The target is the bacterial preprotein translocase subunit TatB.

Target sequence: MDSSVVDTRGLSCPQPVIKTINEIKKGEKKEITVLVDSDTARENISRALDAQGWKVLDVQPEDSGYKIKIGKK

Starting antibody Fv, with heavy and light chains each numbered sequentially: VH: QVQLVQSGAEVVKPGASVKVSCKASGYTITDYAMHWVRQAPGQGLEWIGSILAEYGIINYAQKFQGRATLTVDTSISTAYMELSRLRSDDTAVYYCTRVDYERTYSMDVWGKGTTVTVSS VL: DIVMTQTPLSLSVTPGQPASISCKSSQSVLDSDGNNLLSWYLQKPGQSPQSLIYKASNRASGVPDRFSGSGSGTDFTLKISRVEAEDVGVYYCGQIMGFPHTFGSGTKVEIK

Backbone model:
């Protein structure tokens, strides 16, 4: 299975970024779906991905937040 | 041994700014978020904000937004908290504390505090 | 804000007797991974706070086993099975689940 879901909703910053980066560092997935509940969390994750060699593949509104797909560049 | 060493006590006038330092040793300062918490005389703990320097992520409690500035100088392993437009009710002990977001999810190391007194 | 309500606000305890401190949060501090992001801190007279319990029930390094934490979600308890003189100070619960991070008002523990 080359994808996983990281649910960061309800968590205070910087936890959404930290959880996302930790999933990337496991090295087990080619694509990760991240659930966030704020524009700030989405922006922070996007910024942190560049240093990891990853990028945002897709952003979908979901409930009061976003469902973000990320993958390797 | 992990330590956070804070700068000395400050006496400042209302309207001025203060900058408190917090030198980290025994770990790499960018590996953890640095948080700032204050305690007014005879009162409880109040969270000010946090900085995760590796990713440039900085957050402030709404009460301090626009007055507090958190920075990290990684070359000397030192975090800073600056508070501007000081008022008498900013008199407090200011603590830096390290938060572990991987194992304990807690403020696991605390500085000894810096007393800031705002006096006219 | 997540409001943390500690009770009692003070305790006067005979040495060797148990003590119990309650912390209730206005919202759940249980994250999606099943971790309660609730900690207990002790501030001894003249000192900075120090970690006692993390993730509701785990003792921090060097903390004696007479300290125990329990609870989940919104209701948490710190117990000291036999209070000693060195346990005097103010106990705070704190949460890092929500923004901003918040603390209880503290429980002062004294020896009578």
């Amino acid at each position: 299975m080359d994808s996983s879901v990281v649910d960061t909703r309800g968590l205070s910053c910087p936890q959404p970024v930290i959880k996302t980066i930790n999933e990337i560092k496991k090295g087990e997935k080619k694509e990760i779906t991240v659930l966030v509940d704020s524009d700030t969390a989405r922006e922070n994750i996007s910024r942190a991905l560049d240093a990891q060699g990853w990028k945002v593949l897709d952003v979908q509104p979901e409930d009061s937040g976003y469902k973000i797909k990320i993958g390797k560049k | 041994q992990v330590q956070l060493v804070q700068s000395g006590a400050e006496v400042v006038k209302p309207g001025a700014s203060v900058k408190v330092s917090c030198k980290a040793s025994g770990y790499t300062i960018t590996d953890y978020a640095m948080h700032w918490v204050r305690q007014a005389p005879g009162q409880g703990l109040e969270w000010i904000g946090s900085i995760l320097a590796e990713y440039g992520i900085i957050n402030y409690a709404q009460k301090f937004q626009g007055r507090a500035t958190l920075t990290v100088d990684t070359s000397i392993s030192t975090a800073y908290m600056e508070l501007s437009r000081l008022r008498s009710d900013d008199t407090a002990v200011y603590y830096c504390t390290r938060v572990d977001y991987e194992r304990t999810y807690s403020m696991d190391v605390w500085g000894k505090g810096t007393t800031v007194t705002v006096s006219s | 804000d997540i409001v943390m309500t500690q009770t009692p606000l003070s305790l006067s305890v005979t040495p060797g007797q148990p003590a119990s401190i309650s912390c209730k949060s206005s919202q759940s501090v249980l994250d999606s991974d099943g971790n309660n992001l609730l900690s207990w801190y002790l501030q001894k007279p003249g000192q900075s706070p120090q970690s006692l319990i993390y993730k509701a029930s785990n003792r921090a390094s060097g903390v004696p086993d007479r300290f125990s934490g329990s609870g989940s979600g919104t209701d948490f308890t710190l117990k000291i099975s036999r209070v000693e003189a060195e346990d005097v100070g103010v106990y705070y619960c704190g949460q890092i689940m929500g923004f901003p991070h918040t603390f209880g008002s503290g429980t002062k523990v004294e020896i009578k």

All structures and binding outcomes described here come from computation, and none from experiment.

The first mutant is heavy I57L/light F99Y. Heavy Ile57, in CDR-H2, packs against target Pro14, Val17 and Asn44, while light Phe99, in CDR-L3, only grazes target Ser12. The modelled interaction gets much stronger, and this mutant becomes the current lead. Heavy Leu57 keeps the Val17 and Asn44 contacts, light Tyr99 reaches target Cys13, and the pose shifts so that heavy Glu54 forms a salt bridge with target Lys25. Better seating of the whole antibody may explain the gain, which cannot be assigned to either replacement alone.

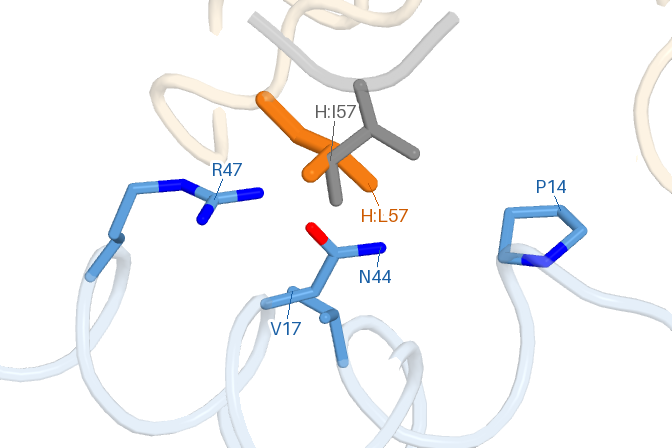
Heavy I57L near target Pro14, Val17, Asn44 and Arg47, with the old side chain in gray, the new one in orange and target residues in blue. Throughout, dashed lines are the polar contacts of just the one model drawn; the text counts only contacts that most of the models share.

Heavy Y101L/light Y99T replaces two tyrosines. Heavy Tyr101, in CDR-H3, lies against target Pro14 and Ile18 and makes a backbone hydrogen bond to Gln15; light Tyr99 rests on target Cys13. The pair is predicted to impair binding severely. No reliable pose emerges, so the loss cannot be traced to a particular contact.

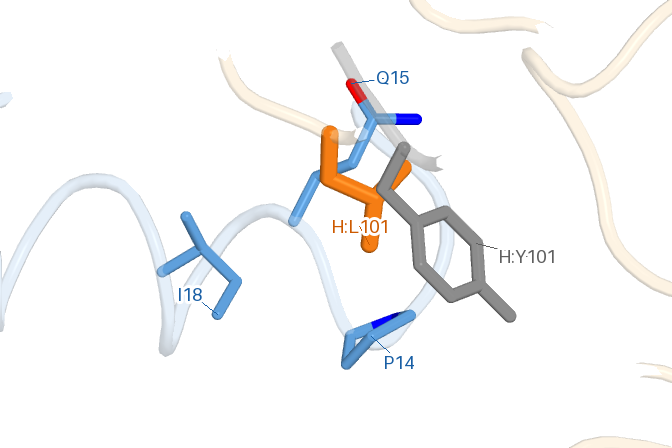
Heavy Y101L beside target Pro14, Gln15 and Ile18.

In light L37K/Y99P, the residues replaced are Leu37 of CDR-L1, which contacts target Ser12, and Tyr99, which contacts target Cys13. The modelled interaction gets weaker. Light Lys37 only brushes target Gln15, and although light Pro99 still meets Cys13, light Met97 trades its backbone hydrogen bond with Cys13 for one to Ser12. Proline restricts the backbone and may disturb the pairing of CDR-L3 with the target loop, though the lysine could also contribute.

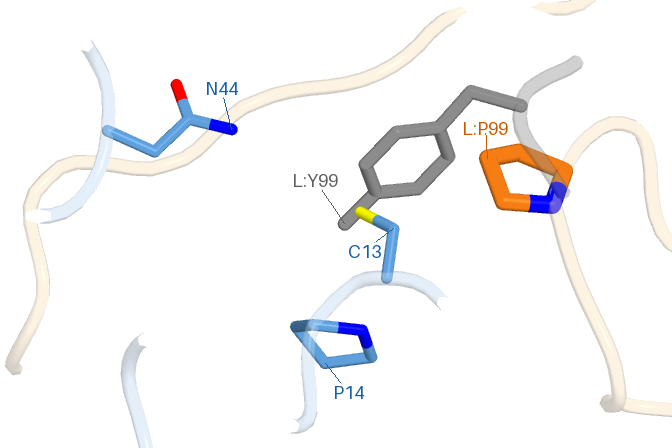
Light Y99P with target Cys13, Pro14 and Asn44.

Heavy Y101V/light L37Y alters the heavy tyrosine that meets target Pro14, Gln15 and Ile18, together with the light leucine next to target Ser12. This combination is predicted to be highly damaging. The complex cannot be placed with confidence, leaving it unclear whether the branched valine, the bulkier tyrosine or both are responsible.

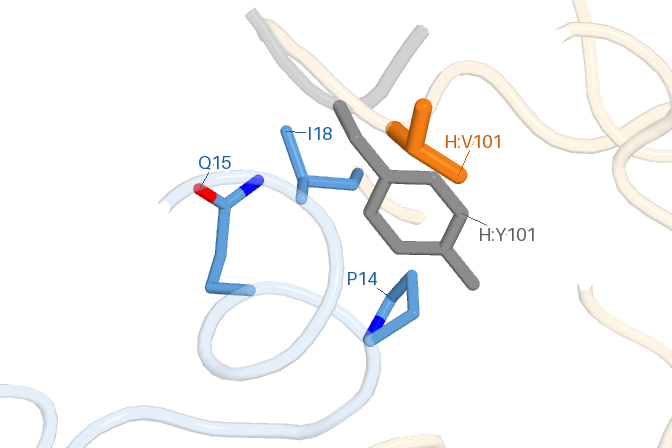
Heavy Y101V alongside target Pro14, Gln15 and Ile18.

Heavy L52Q changes a CDR-H2 leucine that packs against target Pro14 and Ile18. The modelled interaction becomes far weaker, and no dependable pose is found. A flexible amide may be a poor partner for this nonpolar patch of helix, where it could shed water without finding a hydrogen bond in return.

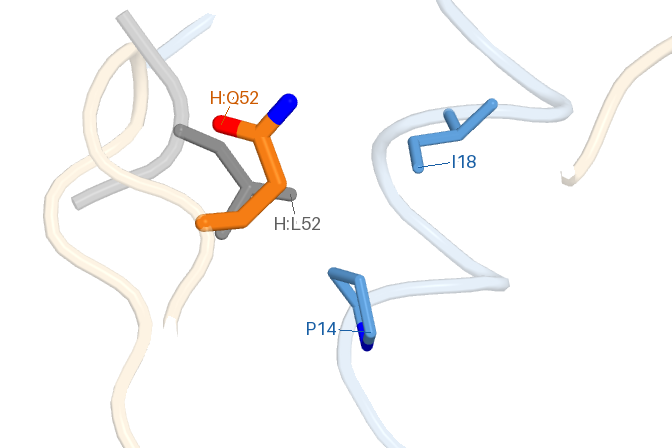
Heavy L52Q facing target Pro14 and Ile18.

Light I96T/Y99I falls within CDR-L3, where Ile96 has only a glancing contact with target Ser12 and Tyr99 sits on target Cys13. The mutant is predicted to impair binding. Light Thr96 gains a backbone hydrogen bond to target Gln15, but light Ile99 contacts Ser12 in place of Cys13, and light Met97 loses its backbone pairing with Cys13. The new bond apparently does not make up for a looser hold on the target loop.

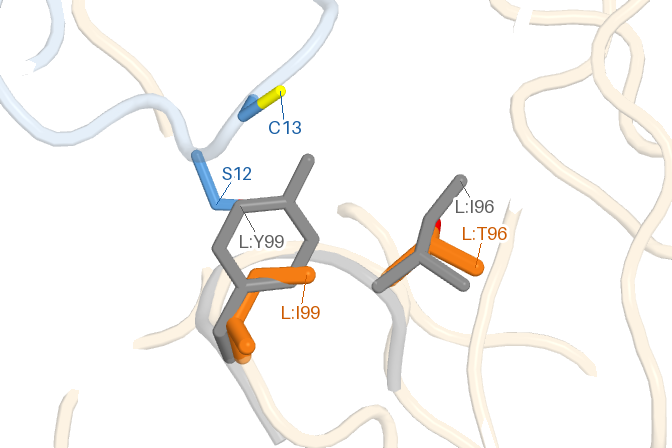
Light I96T/Y99I near target Ser12 and Cys13, with the previous binder superposed on the new pose.

The next mutant is heavy Y55W/light Y99V. Heavy Tyr55, in CDR-H2, covers target Val17, Ile18 and Ile21 and hydrogen-bonds to Asn22, while light Tyr99 touches target Cys13. Together the replacements are predicted to be damaging. Heavy Trp55 reaches target Ala48 and Ala51 but gives up Ile18 and Asn22, and light Val99 lies against target Ser12. The pose shifts and heavy Glu54 loses target Lys25, suggesting that the new packing comes at the cost of useful polar contacts.

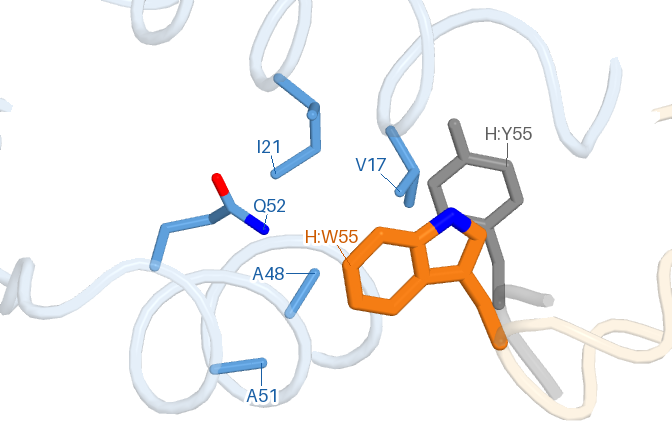
Heavy Y55W among target Val17, Ile21, Ala48, Ala51 and Gln52, with the previous binder superposed on the new pose.

Heavy E54K/light S32G involves the glutamate paired with target Lys25 and a CDR-L1 serine that hydrogen-bonds to the backbone of target Arg9 and Gly10. The modelled interaction weakens sharply. In a shifted pose, heavy Lys54 puts a positive charge close to Lys25, and light Gly32 makes no lasting contact. Charge repulsion and the loss of an anchor on the loop are both plausible causes.

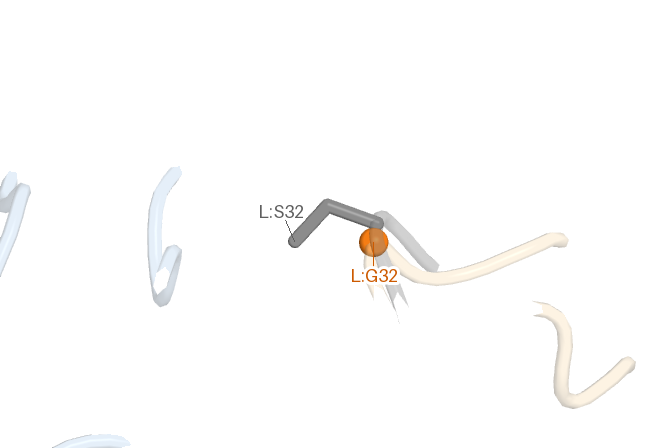
Light S32G, with the previous binder superposed on the new pose and no target residue close enough to draw.

Heavy E54Y changes only the salt-bridge partner of target Lys25. Binding is predicted to be greatly impaired, and no trustworthy pose is obtained. Since both a neutral ring and a positive charge here appear in much weaker mutants, the negative charge probably matters.

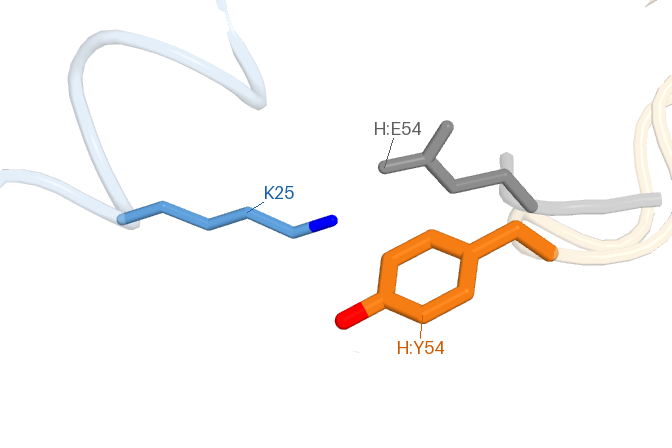
Heavy E54Y near target Lys25, with the mutant superposed on the earlier design's pose.

Light G98T/Y99E replaces neighbors in CDR-L3: Gly98 skims target Cys13, and Tyr99 packs against it. The modelled interaction gets weaker. Light Thr98 only grazes target Gly10 and Ser12, light Glu99 settles on Ser12, and the pose moves, breaking the bridge from heavy Glu54 to target Lys25. Losing the ring or the backbone freedom of glycine may unsettle the fit across both chains.

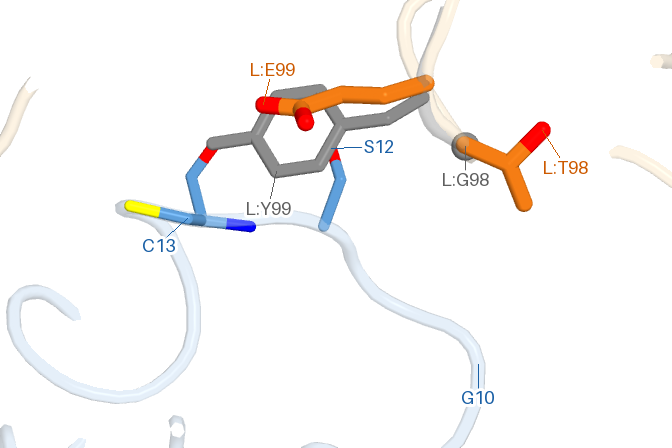
Light G98T/Y99E with target Gly10, Ser12 and Cys13, the previous binder superposed on the new pose.

Heavy Y101D puts a small acidic residue in place of the ring that contacts target Pro14 and Ile18 and whose backbone bonds to Gln15. The replacement is predicted to be advantageous, and the mutant becomes the current lead. Heavy Asp101 retains the backbone hydrogen bond, and later models also show it against Pro14 and Ile18. The ring is apparently dispensable, but no new salt bridge appears and the contacts do not explain the gain.

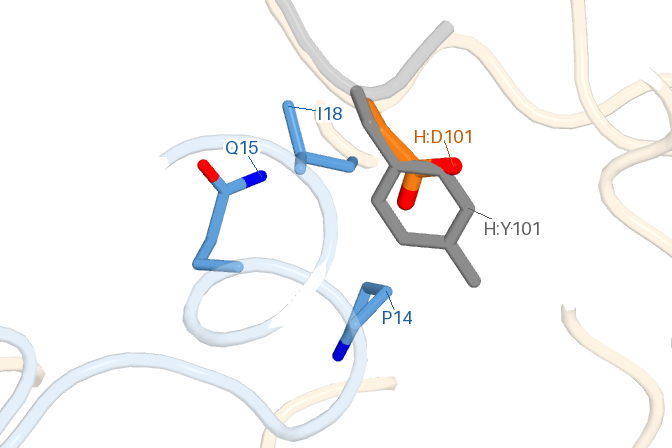
Heavy Y101D beside target Pro14, Gln15 and Ile18.

In heavy L57H/light S32G, the outgoing leucine touches target Pro14, Val17 and Asn44, and the outgoing serine bonds to the backbone of target Arg9 and Gly10. The pair is predicted to impair binding. Heavy His57 loses Pro14, light Gly32 keeps only its backbone pairing with Gly10, and heavy Asn59 no longer bonds to Asn44. These losses seem to outweigh a new backbone bond from heavy Ile58 to target Arg47.

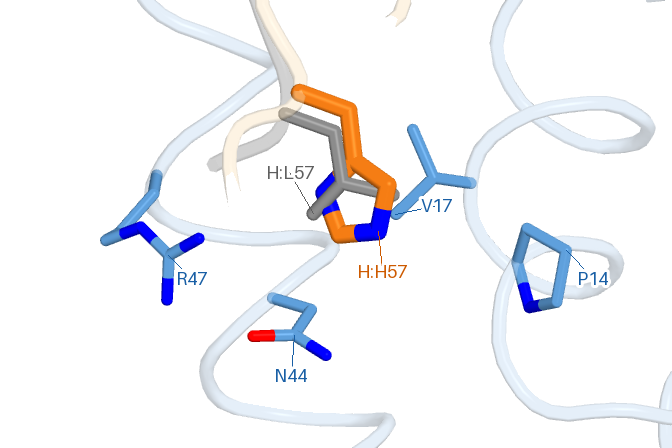
Heavy L57H among target Pro14, Val17, Asn44 and Arg47.

Heavy V99I/M107L alters two CDR-H3 residues that have no persistent contact with the target. The modelled interaction becomes weaker. The new side chains also stay clear of it, yet heavy Tyr55 loses its bond to target Asn22 and heavy Leu57 leaves target Pro14, while other packing appears. The effect is presumably indirect, through the packing that supports the binding loops.

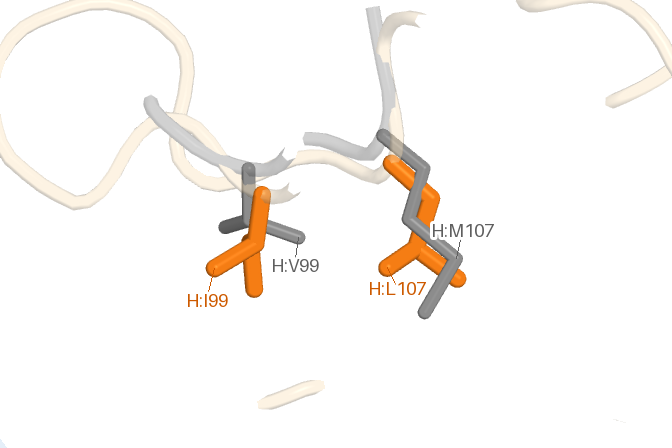
Heavy V99I/M107L, with no target residue close enough to draw.

Heavy L52I/light D31Y changes the leucine resting on target Ile18 and a CDR-L1 aspartate that lightly touches target Gly10, Leu11 and Ser12. A severe loss of binding is predicted, with no convincing pose. Branching near the backbone at heavy 52 or a large ring beside the target loop could be responsible, but the two cannot be separated.

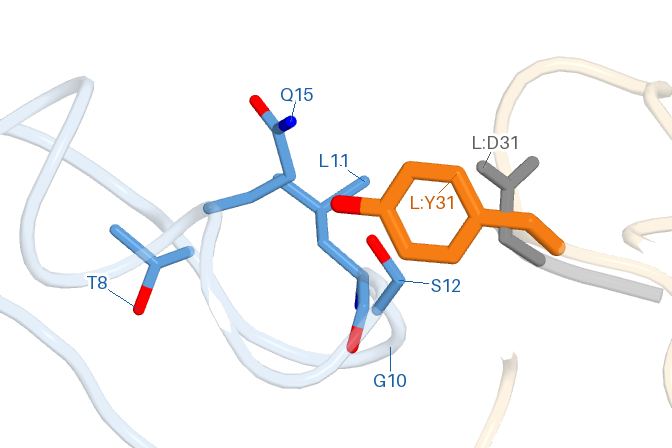
Light D31Y near target Thr8, Gly10, Leu11, Ser12 and Gln15, with the mutant superposed on the earlier design's pose.

Heavy L52H/G56N lies within CDR-H2, where Leu52 contacts target Ile18 and Gly56 has no steady partner. The mutant is predicted to improve binding and is carried forward as the current lead. Heavy His52 only brushes Ile18, heavy Asn56 grazes target Arg47, and heavy Tyr55 gains packing against target Asn22. Such light contacts suggest a benefit from loop shape, and position 52 evidently need not be strictly nonpolar.

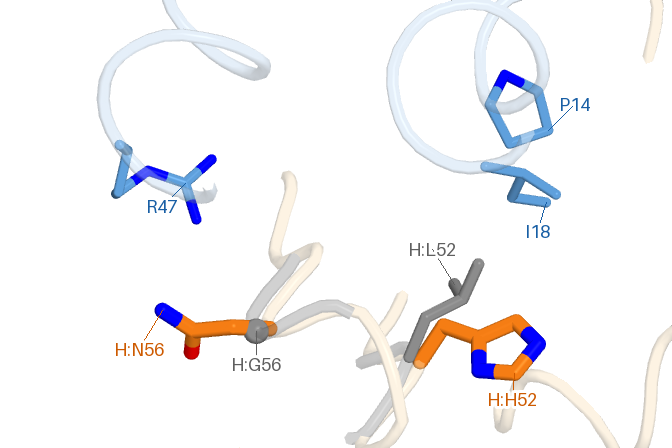
Heavy L52H/G56N with target Pro14, Ile18 and Arg47.

Heavy S106N/light I96L replaces a CDR-H3 serine with no stable target contact and the CDR-L3 isoleucine that skims target Ser12. The modelled interaction gets stronger, making this the current lead. Heavy Asn106 remains away from the target and light Leu96 still only skims Ser12, so the contacts offer no explanation.

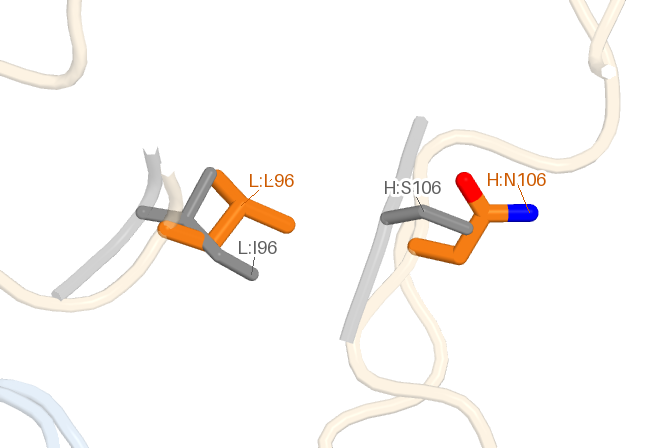
Heavy S106N/light I96L, with no target residue close enough to draw.

Heavy L57I/D101L changes the leucine on target Pro14, Val17 and Asn44, and the aspartate that meets target Pro14 and Ile18 and bonds through its backbone to Gln15. The combination is predicted to be strongly damaging. Heavy Leu101 reproduces the aspartate's contacts, but heavy Ile57 loses Asn44, and light Asp31 and Asp33 both leave target Leu11. These losses may contribute, though neither replacement is isolated.

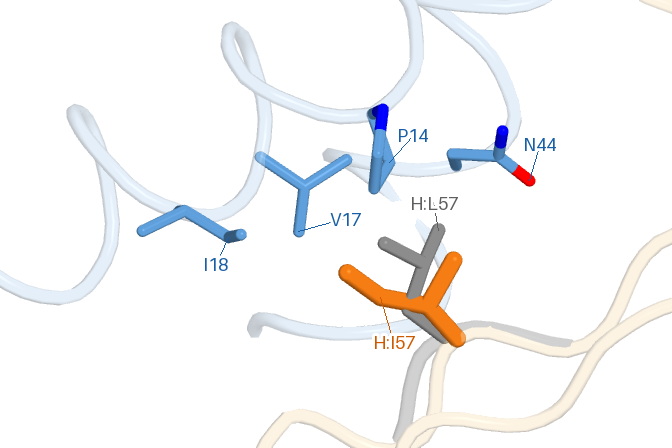
Heavy L57I near target Pro14, Val17, Ile18 and Asn44.

The best design overall carries heavy L52H/G56N/I57L/Y101D/S106N and light I96L/F99Y. It has a confidently modelled interface and is predicted to bind much more strongly than the starting antibody.

Final sequence: VH: QVQLVQSGAEVVKPGASVKVSCKASGYTITDYAMHWVRQAPGQGLEWIGSIHAEYNLINYAQKFQGRATLTVDTSISTAYMELSRLRSDDTAVYYCTRVDDERTYNMDVWGKGTTVTVSS VL: DIVMTQTPLSLSVTPGQPASISCKSSQSVLDSDGNNLLSWYLQKPGQSPQSLIYKASNRASGVPDRFSGSGSGTDFTLKISRVEAEDVGVYYCGQLMGYPHTFGSGTKVEIK

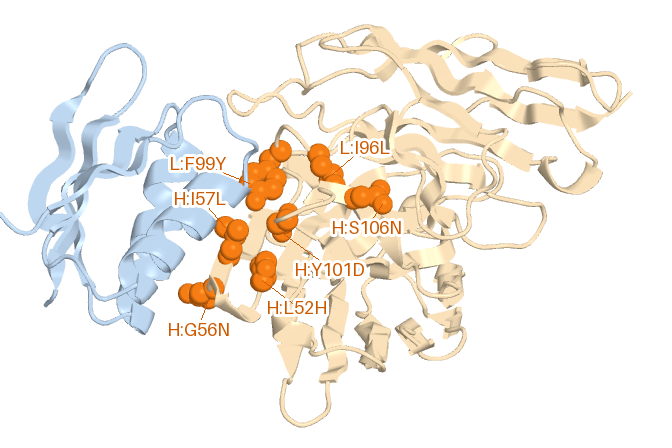
The whole final complex, with the target in pale blue, the binder in pale orange and side chains that differ from the start as orange spheres.

The predictions favor a binder that holds the target's Arg9 to Cys13 loop with the light chain and the adjoining helices with the heavy chain. On the heavy side, they favor an acid at 54 opposite target Lys25, a tyrosine at 55 that covers Ile18 and Ile21 and bonds to Asn22, and a leucine at 57 against Pro14, Val17 and Asn44, with heavy Asn59 also bonding to Asn44. Aspartate is preferred to tyrosine at heavy 101, whose backbone bonds to target Gln15. Histidine at heavy 52 is favored in combination with asparagine at 56.

On the light side, the favored arrangement has Ser32 bonding to the backbone of target Arg9 and Gly10, Asp31 and Asp33 against Leu11, Leu37 against Ser12, Met97 pairing backbones with Cys13, and the ring of Tyr99 on Cys13 and Thr40.

The clearest replacements to avoid, each predicted to be highly damaging alone, are glutamine at heavy 52 and tyrosine at heavy 54. On evidence from paired replacements only, the predictions also disfavor a positive charge facing target Lys25, leucine or valine at heavy 101, glycine at light 32, nonaromatic residues at light 99 and the combined repacking of heavy 99 and 107.